Biochemist: The target is an RrF2 family transcriptional regulator from a candidate division WOR-3 bacterium: MKLTTRTRYAIRAMVYLTRQLPRKTLTLKEIASAEDVTEKYLEQIFLKLTKAGLLKTVKGPGGGYQLSRKPEKIKLKDIMSAVGESYAPVFCVADRRTKSCPRMKNCPTRPYWFKLKRMIEEFFNTHTLADISKNKRKNEPPHPCPPPLKGEEKGGGERGINVYSTKNKKKDHKNR

The starting design is a 70-residue minibinder: DKELLKEFEKAFAEMQKLISEIKNEYKKVVKKGGDKKALKEFAKELKEFKKNLKALFDDMMREIKKSMKQ

Modelled complex:
Amino acid sequence: MKLTTRTRYAIRAMVYLTRQLPRKTLTLKEIASAEDVTEKYLEQIFLKLTKAGLLKTVKGPGGGYQLSRKPEKIKLKDIMSAVGESYAPVFCVADRRTKSCPRMKNCPTRPYWFKLKRMIEEFFNTHTLADISKNKRKNEPPHPCPPPLKGEEKGGGERGINVYSTKNKKKDHKNR
Amino acid sequence: DKELLKEFEKAFAEMQKLISEIKNEYKKVVKKGGDKKALKEFAKELKEFKKNLKALFDDMMREIKKSMKQ
């Protein structure tokens, strides 16, 4: 269904972007994989979101997409409007009609369809991307800034592999 | 967040109520001699719209529920 399909996946993708903060820039491929949609479909949606000023592109290697403003400033209606999902399931209440309805002047259900469409739009104007993407403190990014430990592992660039040493430590203190 | 989830549930229930009203109005039209083929197509479109609206709200409410977990 056109009204909800593009909006559905647009919202899912933007929630995913929000939950990856503070990492701001993600590739289309990453997001499409995370939301189980094709890159081509998501690209069409992201083009519309970018045109509406909800996403920004970052060019160059490591580029991708990022939210253009804080999630608290992005209304769900902004997302719905950007992807053009204001179409009702019947064309006679669509914002831009592409065909005429022979029963339009005698359609007793059309006022209810219009009311339903407006109710959806008004509800989406009341809530923001942040409202549905909130993470309590415990849901901080999985890598809360994983700078390499101060070399705990030594990195040295090293990896701790690692290899050479990992074998030793074991359960000596298993029973602590 | 419980309050937010209740708001989403309430909004969806009201939208489902409007969908039921649309069905009832269309049944009146058909009962008065409306086109049966148009009714079948209408019922299919309405069913598909209702299904997609539910999927959208389920996704949003699922995300809100994730915010409520410890």

Where do they meet?

Structural biologist: Binder helix 1 lies along a largely helical stretch of the target from P108 to I132, including Y112, W113, L116, M119 and F123. Binder helix 2 shares that surface and also reaches target L3, I11, F124 and the arginines R8, R12 and R19. All structures and outcomes here are computed predictions, untested by experiment.

Biochemist: Take F49H in helix 2. The phenylalanine rests against target L3, P89 and L116.

Structural biologist: That mutant scores below the starting design, which remains our baseline. Histidine touches target K2 and hydrogen-bonds to the P89 backbone, but leaves both leucines. A polar ring probably suits those greasy neighbors less well.

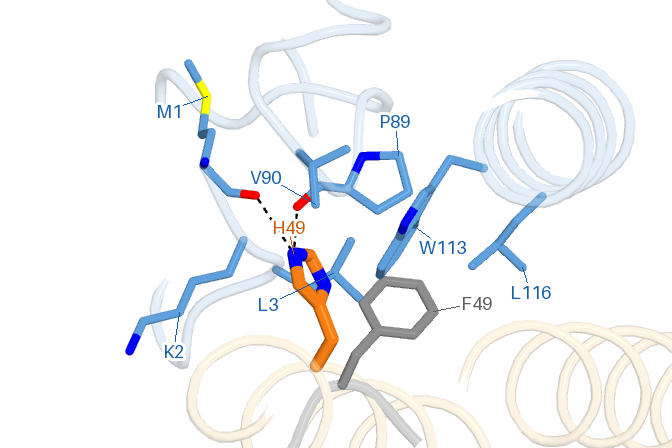
F49H near target L3, P89 and L116, with the old side chain gray, the new one orange and target residues blue. These views use one predicted model apiece and draw its polar contacts as dashes; the discussion ignores those that don't recur across predictions.

Biochemist: What about E14T with L18R, in helix 1? Both original residues touch target M119, and the leucine also meets K115 and L116.

Structural biologist: A large predicted loss. The binder shifts, threonine makes no lasting contact, and arginine keeps only target M119. A positive charge beside target K115 and L116 may be unwelcome, though neither swap is tested alone.

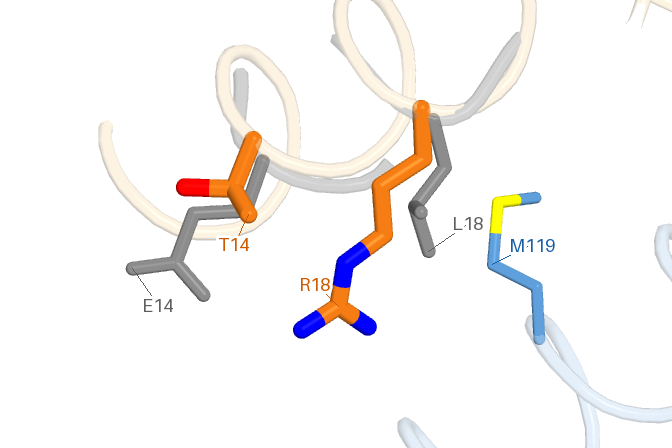
E14T and L18R by target M119, with the old binder overlaid on the new pose.

Biochemist: And E21Y? That helix 1 glutamate lies against target Y112.

Structural biologist: It scores far below the baseline. No reliable placement emerges for this mutant, so there are no new contacts to explain why.

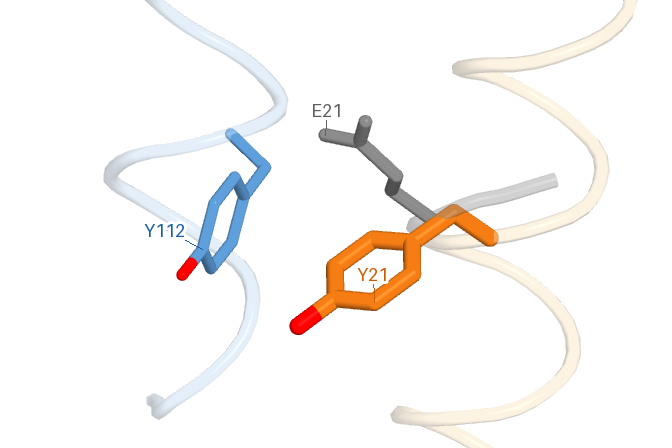
E21Y with target Y112.

Biochemist: In helix 2, F42W enlarges a ring that meets target W113.

Structural biologist: This is predicted to improve binding, and the mutant becomes the baseline. The new tryptophan still meets target W113. Its broader ring may cover more hydrophobic surface, but the contacts alone don't establish that.

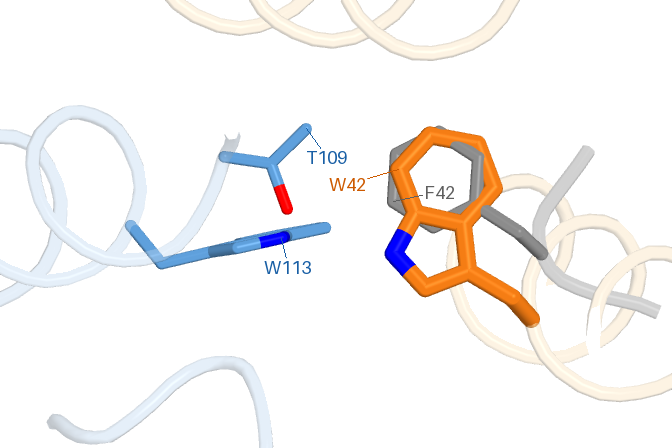
F42W beside target T109 and W113.

Biochemist: Next is E63L in helix 2. Glutamate touches target V15 and makes a salt bridge and a backbone hydrogen bond with R19.

Structural biologist: The prediction hardly moves, so the baseline stays. Leucine gives up the salt bridge but keeps the backbone bond and lies against target R12 and V15. Nonpolar contact may offset the lost charge pair.

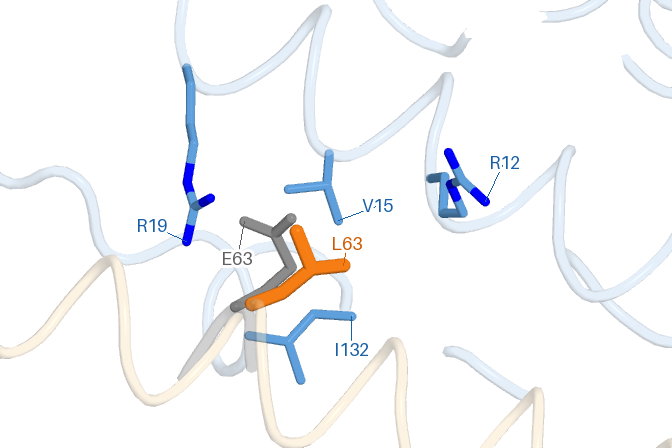
E63L among target R12, V15 and R19.

Biochemist: How does F57N fare? That helix 2 ring sits against target F123 and F124.

Structural biologist: It is predicted to impair binding severely. Asparagine finds no stable partner on the target, and is probably too small and polar for this aromatic patch.

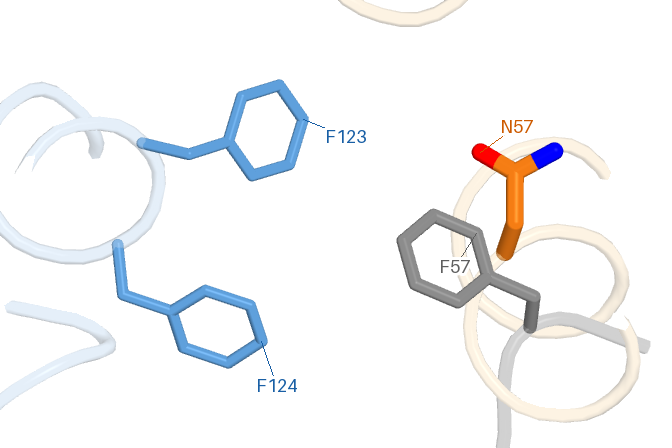
F57N facing target F123 and F124.

Biochemist: I22L rearranges a helix 1 side chain that touches target T109, Y112 and W113.

Structural biologist: A predicted loss. Leucine keeps both aromatic partners but loses target T109, as does binder E25. Shape seems to matter here as well as hydrophobicity.

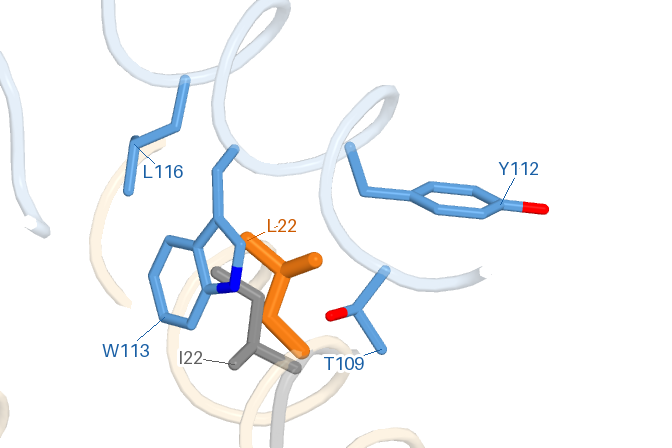
I22L near target T109, Y112 and W113.

Biochemist: What of M68N, at the end of helix 2, where methionine has no consistent target contact?

Structural biologist: It scores level with the baseline and isn't kept. Asparagine only grazes target K136, suggesting this position contributes little.

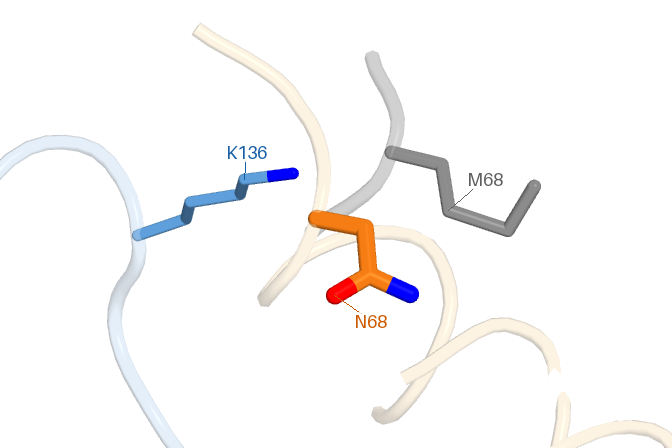
M68N beside target K136.

Biochemist: Now L18V with I22M, in helix 1. The leucine contacts target K115, L116 and M119, and the isoleucine T109, Y112 and W113.

Structural biologist: The pair scores above the baseline, and both swaps are carried forward with F42W. Valine keeps the leucine's partners and adds target Y112. Methionine retains the isoleucine's partners, including target T109, which I22L loses. A turn apart, the two may fit this surface better together, but I can't divide the credit.

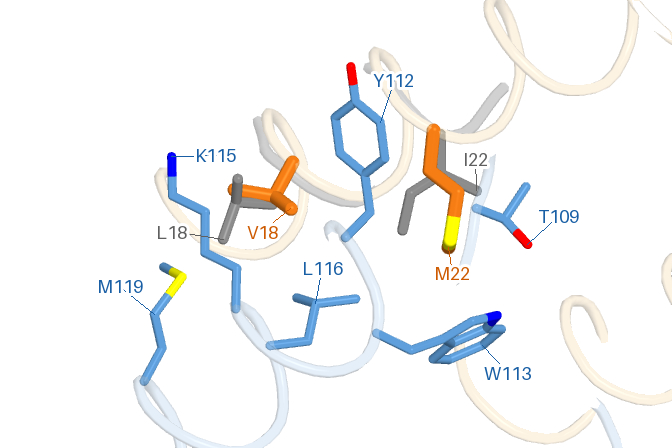
L18V and I22M against target T109, Y112, W113, K115, L116 and M119.

Biochemist: In helix 2, M60R replaces a methionine nestled against target I11 and F124.

Structural biologist: That brings a large predicted loss. Arginine keeps target I11 but loses F124, and binder L4, F8 and L56 each lose a partner too. Placing a charge in this hydrophobic patch is the likely cost.

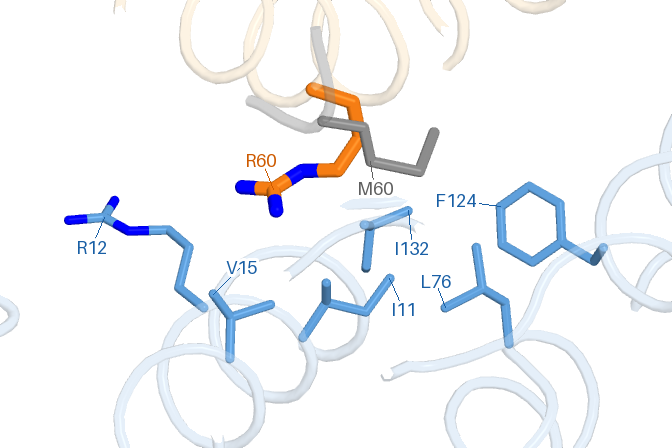
M60R among target I11, R12, L76 and F124.

Biochemist: And M60L, replacing the same methionine by target I11 and F124?

Structural biologist: Essentially no change, so methionine stays. Leucine holds both contacts, which suggests the position needs a nonpolar side chain more than methionine specifically.

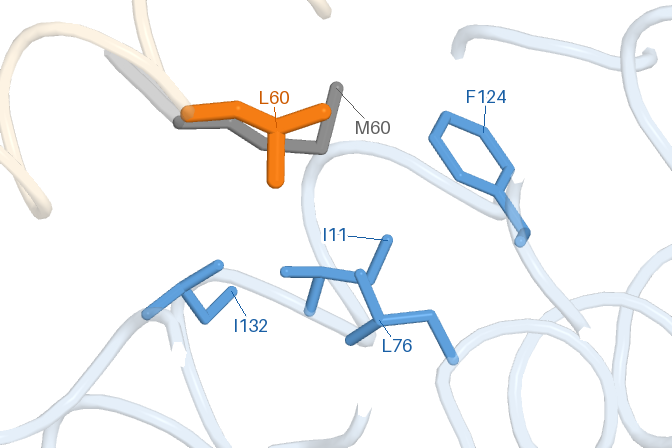
M60L near target I11, L76 and F124.

Biochemist: What does E63L do on the present baseline, where glutamate still meets target V15 and R19?

Structural biologist: Again it scores about even and isn't adopted. Leucine trades the salt bridge for contact with target R12, while binder K66 and S67 lose interactions with target R19. These changes may roughly cancel.

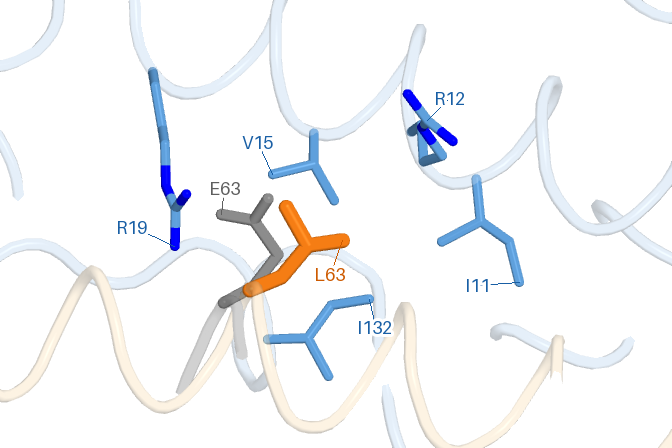
E63L with target I11, R12, V15 and R19.

Biochemist: V29Y puts a ring late in helix 1, where valine touches target P108.

Structural biologist: The result is a near tie, and valine stays. Tyrosine meets the same proline, so its extra bulk apparently adds little.

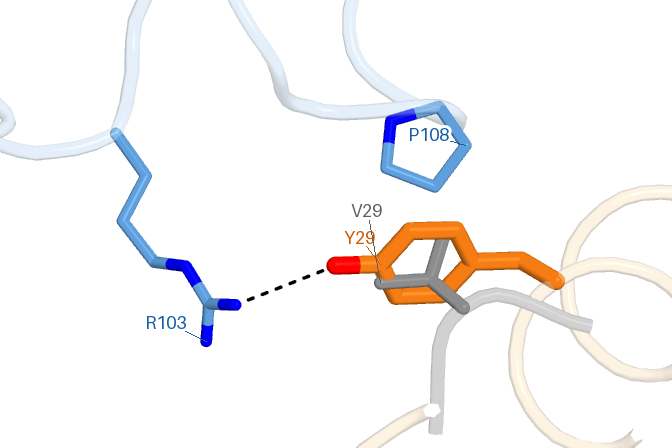
V29Y near target R103 and P108.

Biochemist: Suppose Y26D accompanies E63L. The helix 1 tyrosine rests on target T109, and the glutamate on V15 and R19.

Structural biologist: Together they are predicted to impair binding. Aspartate scarcely reaches target T109, while leucine makes the same contacts as before. Since E63L alone is neutral on this baseline, losing the tyrosine's packing is the likelier cause.

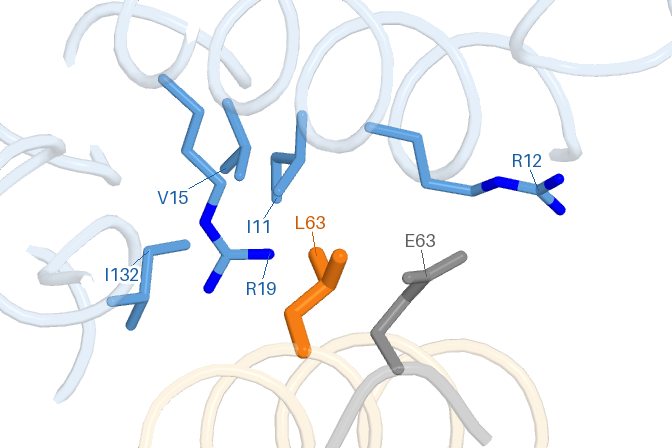
E63L beside target R12, V15 and R19.

Biochemist: F49L with L53F moves a ring along helix 2. In the baseline, the phenylalanine touches target M1, L3, W113, L116 and I120, and the leucine touches L3.

Structural biologist: This mutant scores far below the baseline. The new leucine meets only target P89 and W113, and the new ring L3 and I120. Binder F57 and M60 both lose target F124. Relocating the bulk may disrupt packing along the helix, though neither swap can be singled out.

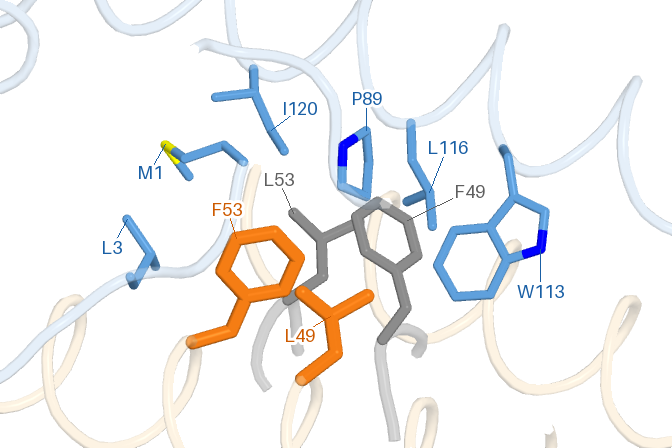
F49L and L53F among target L3, P89, W113, L116 and I120.

Biochemist: What about F12L with E63L? The helix 1 phenylalanine has no regular target partner, and the glutamate has V15 and R19.

Structural biologist: No appreciable predicted change, and neither is kept. Binder L12 also stays off the target, and L63 again meets target R12, V15 and R19. Position 12 probably tolerates leucine because it lies outside the interface.

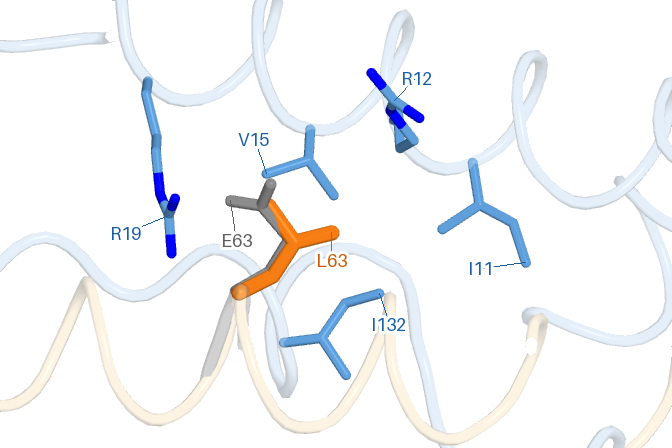
E63L near target R12, V15 and R19, with the old binder overlaid on the new pose.

Biochemist: Early in helix 1, F8I replaces a ring touching target F123, H127 and I132.

Structural biologist: It comes out as a predicted loss. Isoleucine reaches only target F123, and binder E7 loses its hydrogen bond to target H127. The shorter side chain seems unable to span the patch.

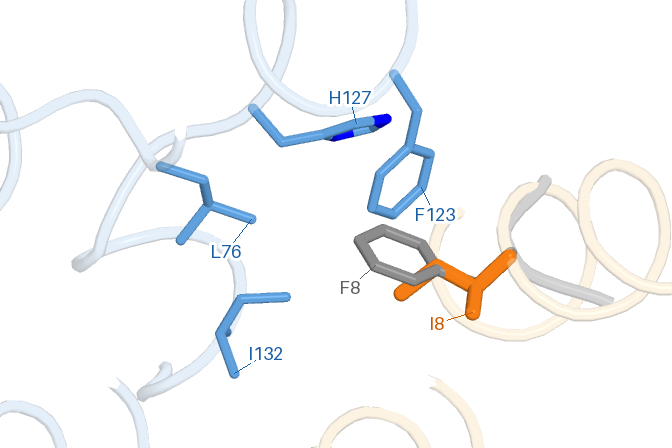
F8I facing target F123, H127 and I132.

Biochemist: And L53I with L56Y, in helix 2? The first leucine touches target L3, and the second T7, R8 and F124.

Structural biologist: The pair scores below the baseline. Isoleucine meets target M1 and I120. Tyrosine contacts target M1, K2, L3, M80 and F124 and hydrogen-bonds to E85. But the binder shifts, and its F8 leaves target H127 and I132. The new contacts may not repay that displacement, and the swaps' separate effects are unknown.

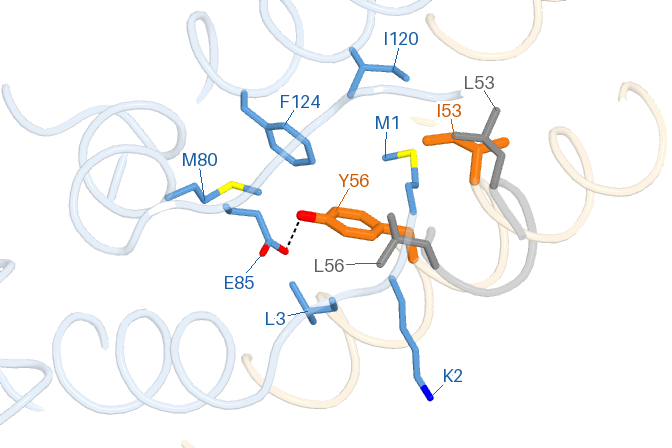
L53I and L56Y near target M1, L3, E85, I120 and F124, with the old binder overlaid on the new pose.

Biochemist: Which design is best overall?

Structural biologist: The one carrying L18V, I22M and F42W, which scores far above the start and has a confidently predicted interface: DKELLKEFEKAFAEMQKVISEMKNEYKKVVKKGGDKKALKEWAKELKEFKKNLKALFDDMMREIKKSMKQ

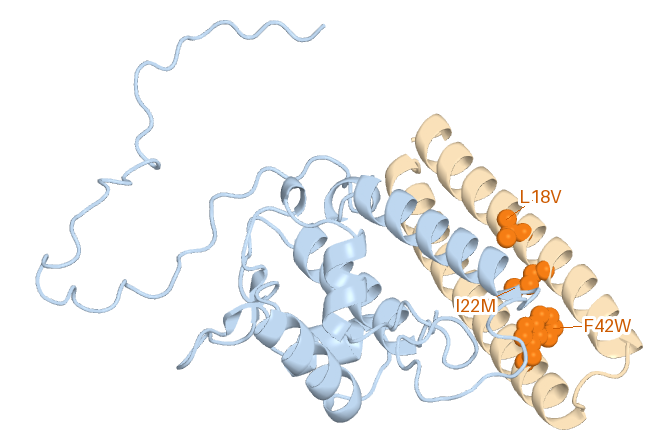
The final complex, with the target pale blue, the binder pale orange and the side chains from L18V, I22M and F42W as orange spheres.

Biochemist: So what does this target want from a binder?

Structural biologist: The predictions favor a closely fitted hydrophobic face across both helices. That means phenylalanines at binder positions 8 and 57 against target F123, another at 49 spanning target L3 and L116, and methionine or leucine at 60 against target I11 and F124. Around target T109, Y112 and W113, they favor binder V18 paired with M22, tryptophan at 42, and keeping E21 and probably Y26.

Binder positions 12, 29, 63 and 68 tolerate the swaps tried, and the salt bridge to target R19 appears replaceable. The predictions argue against polar or charged side chains in the hydrophobic face, leucine at 22 and tyrosine at 21. They also disfavor the paired swaps that put rings at 53 or 56, where new contacts come at the expense of established ones.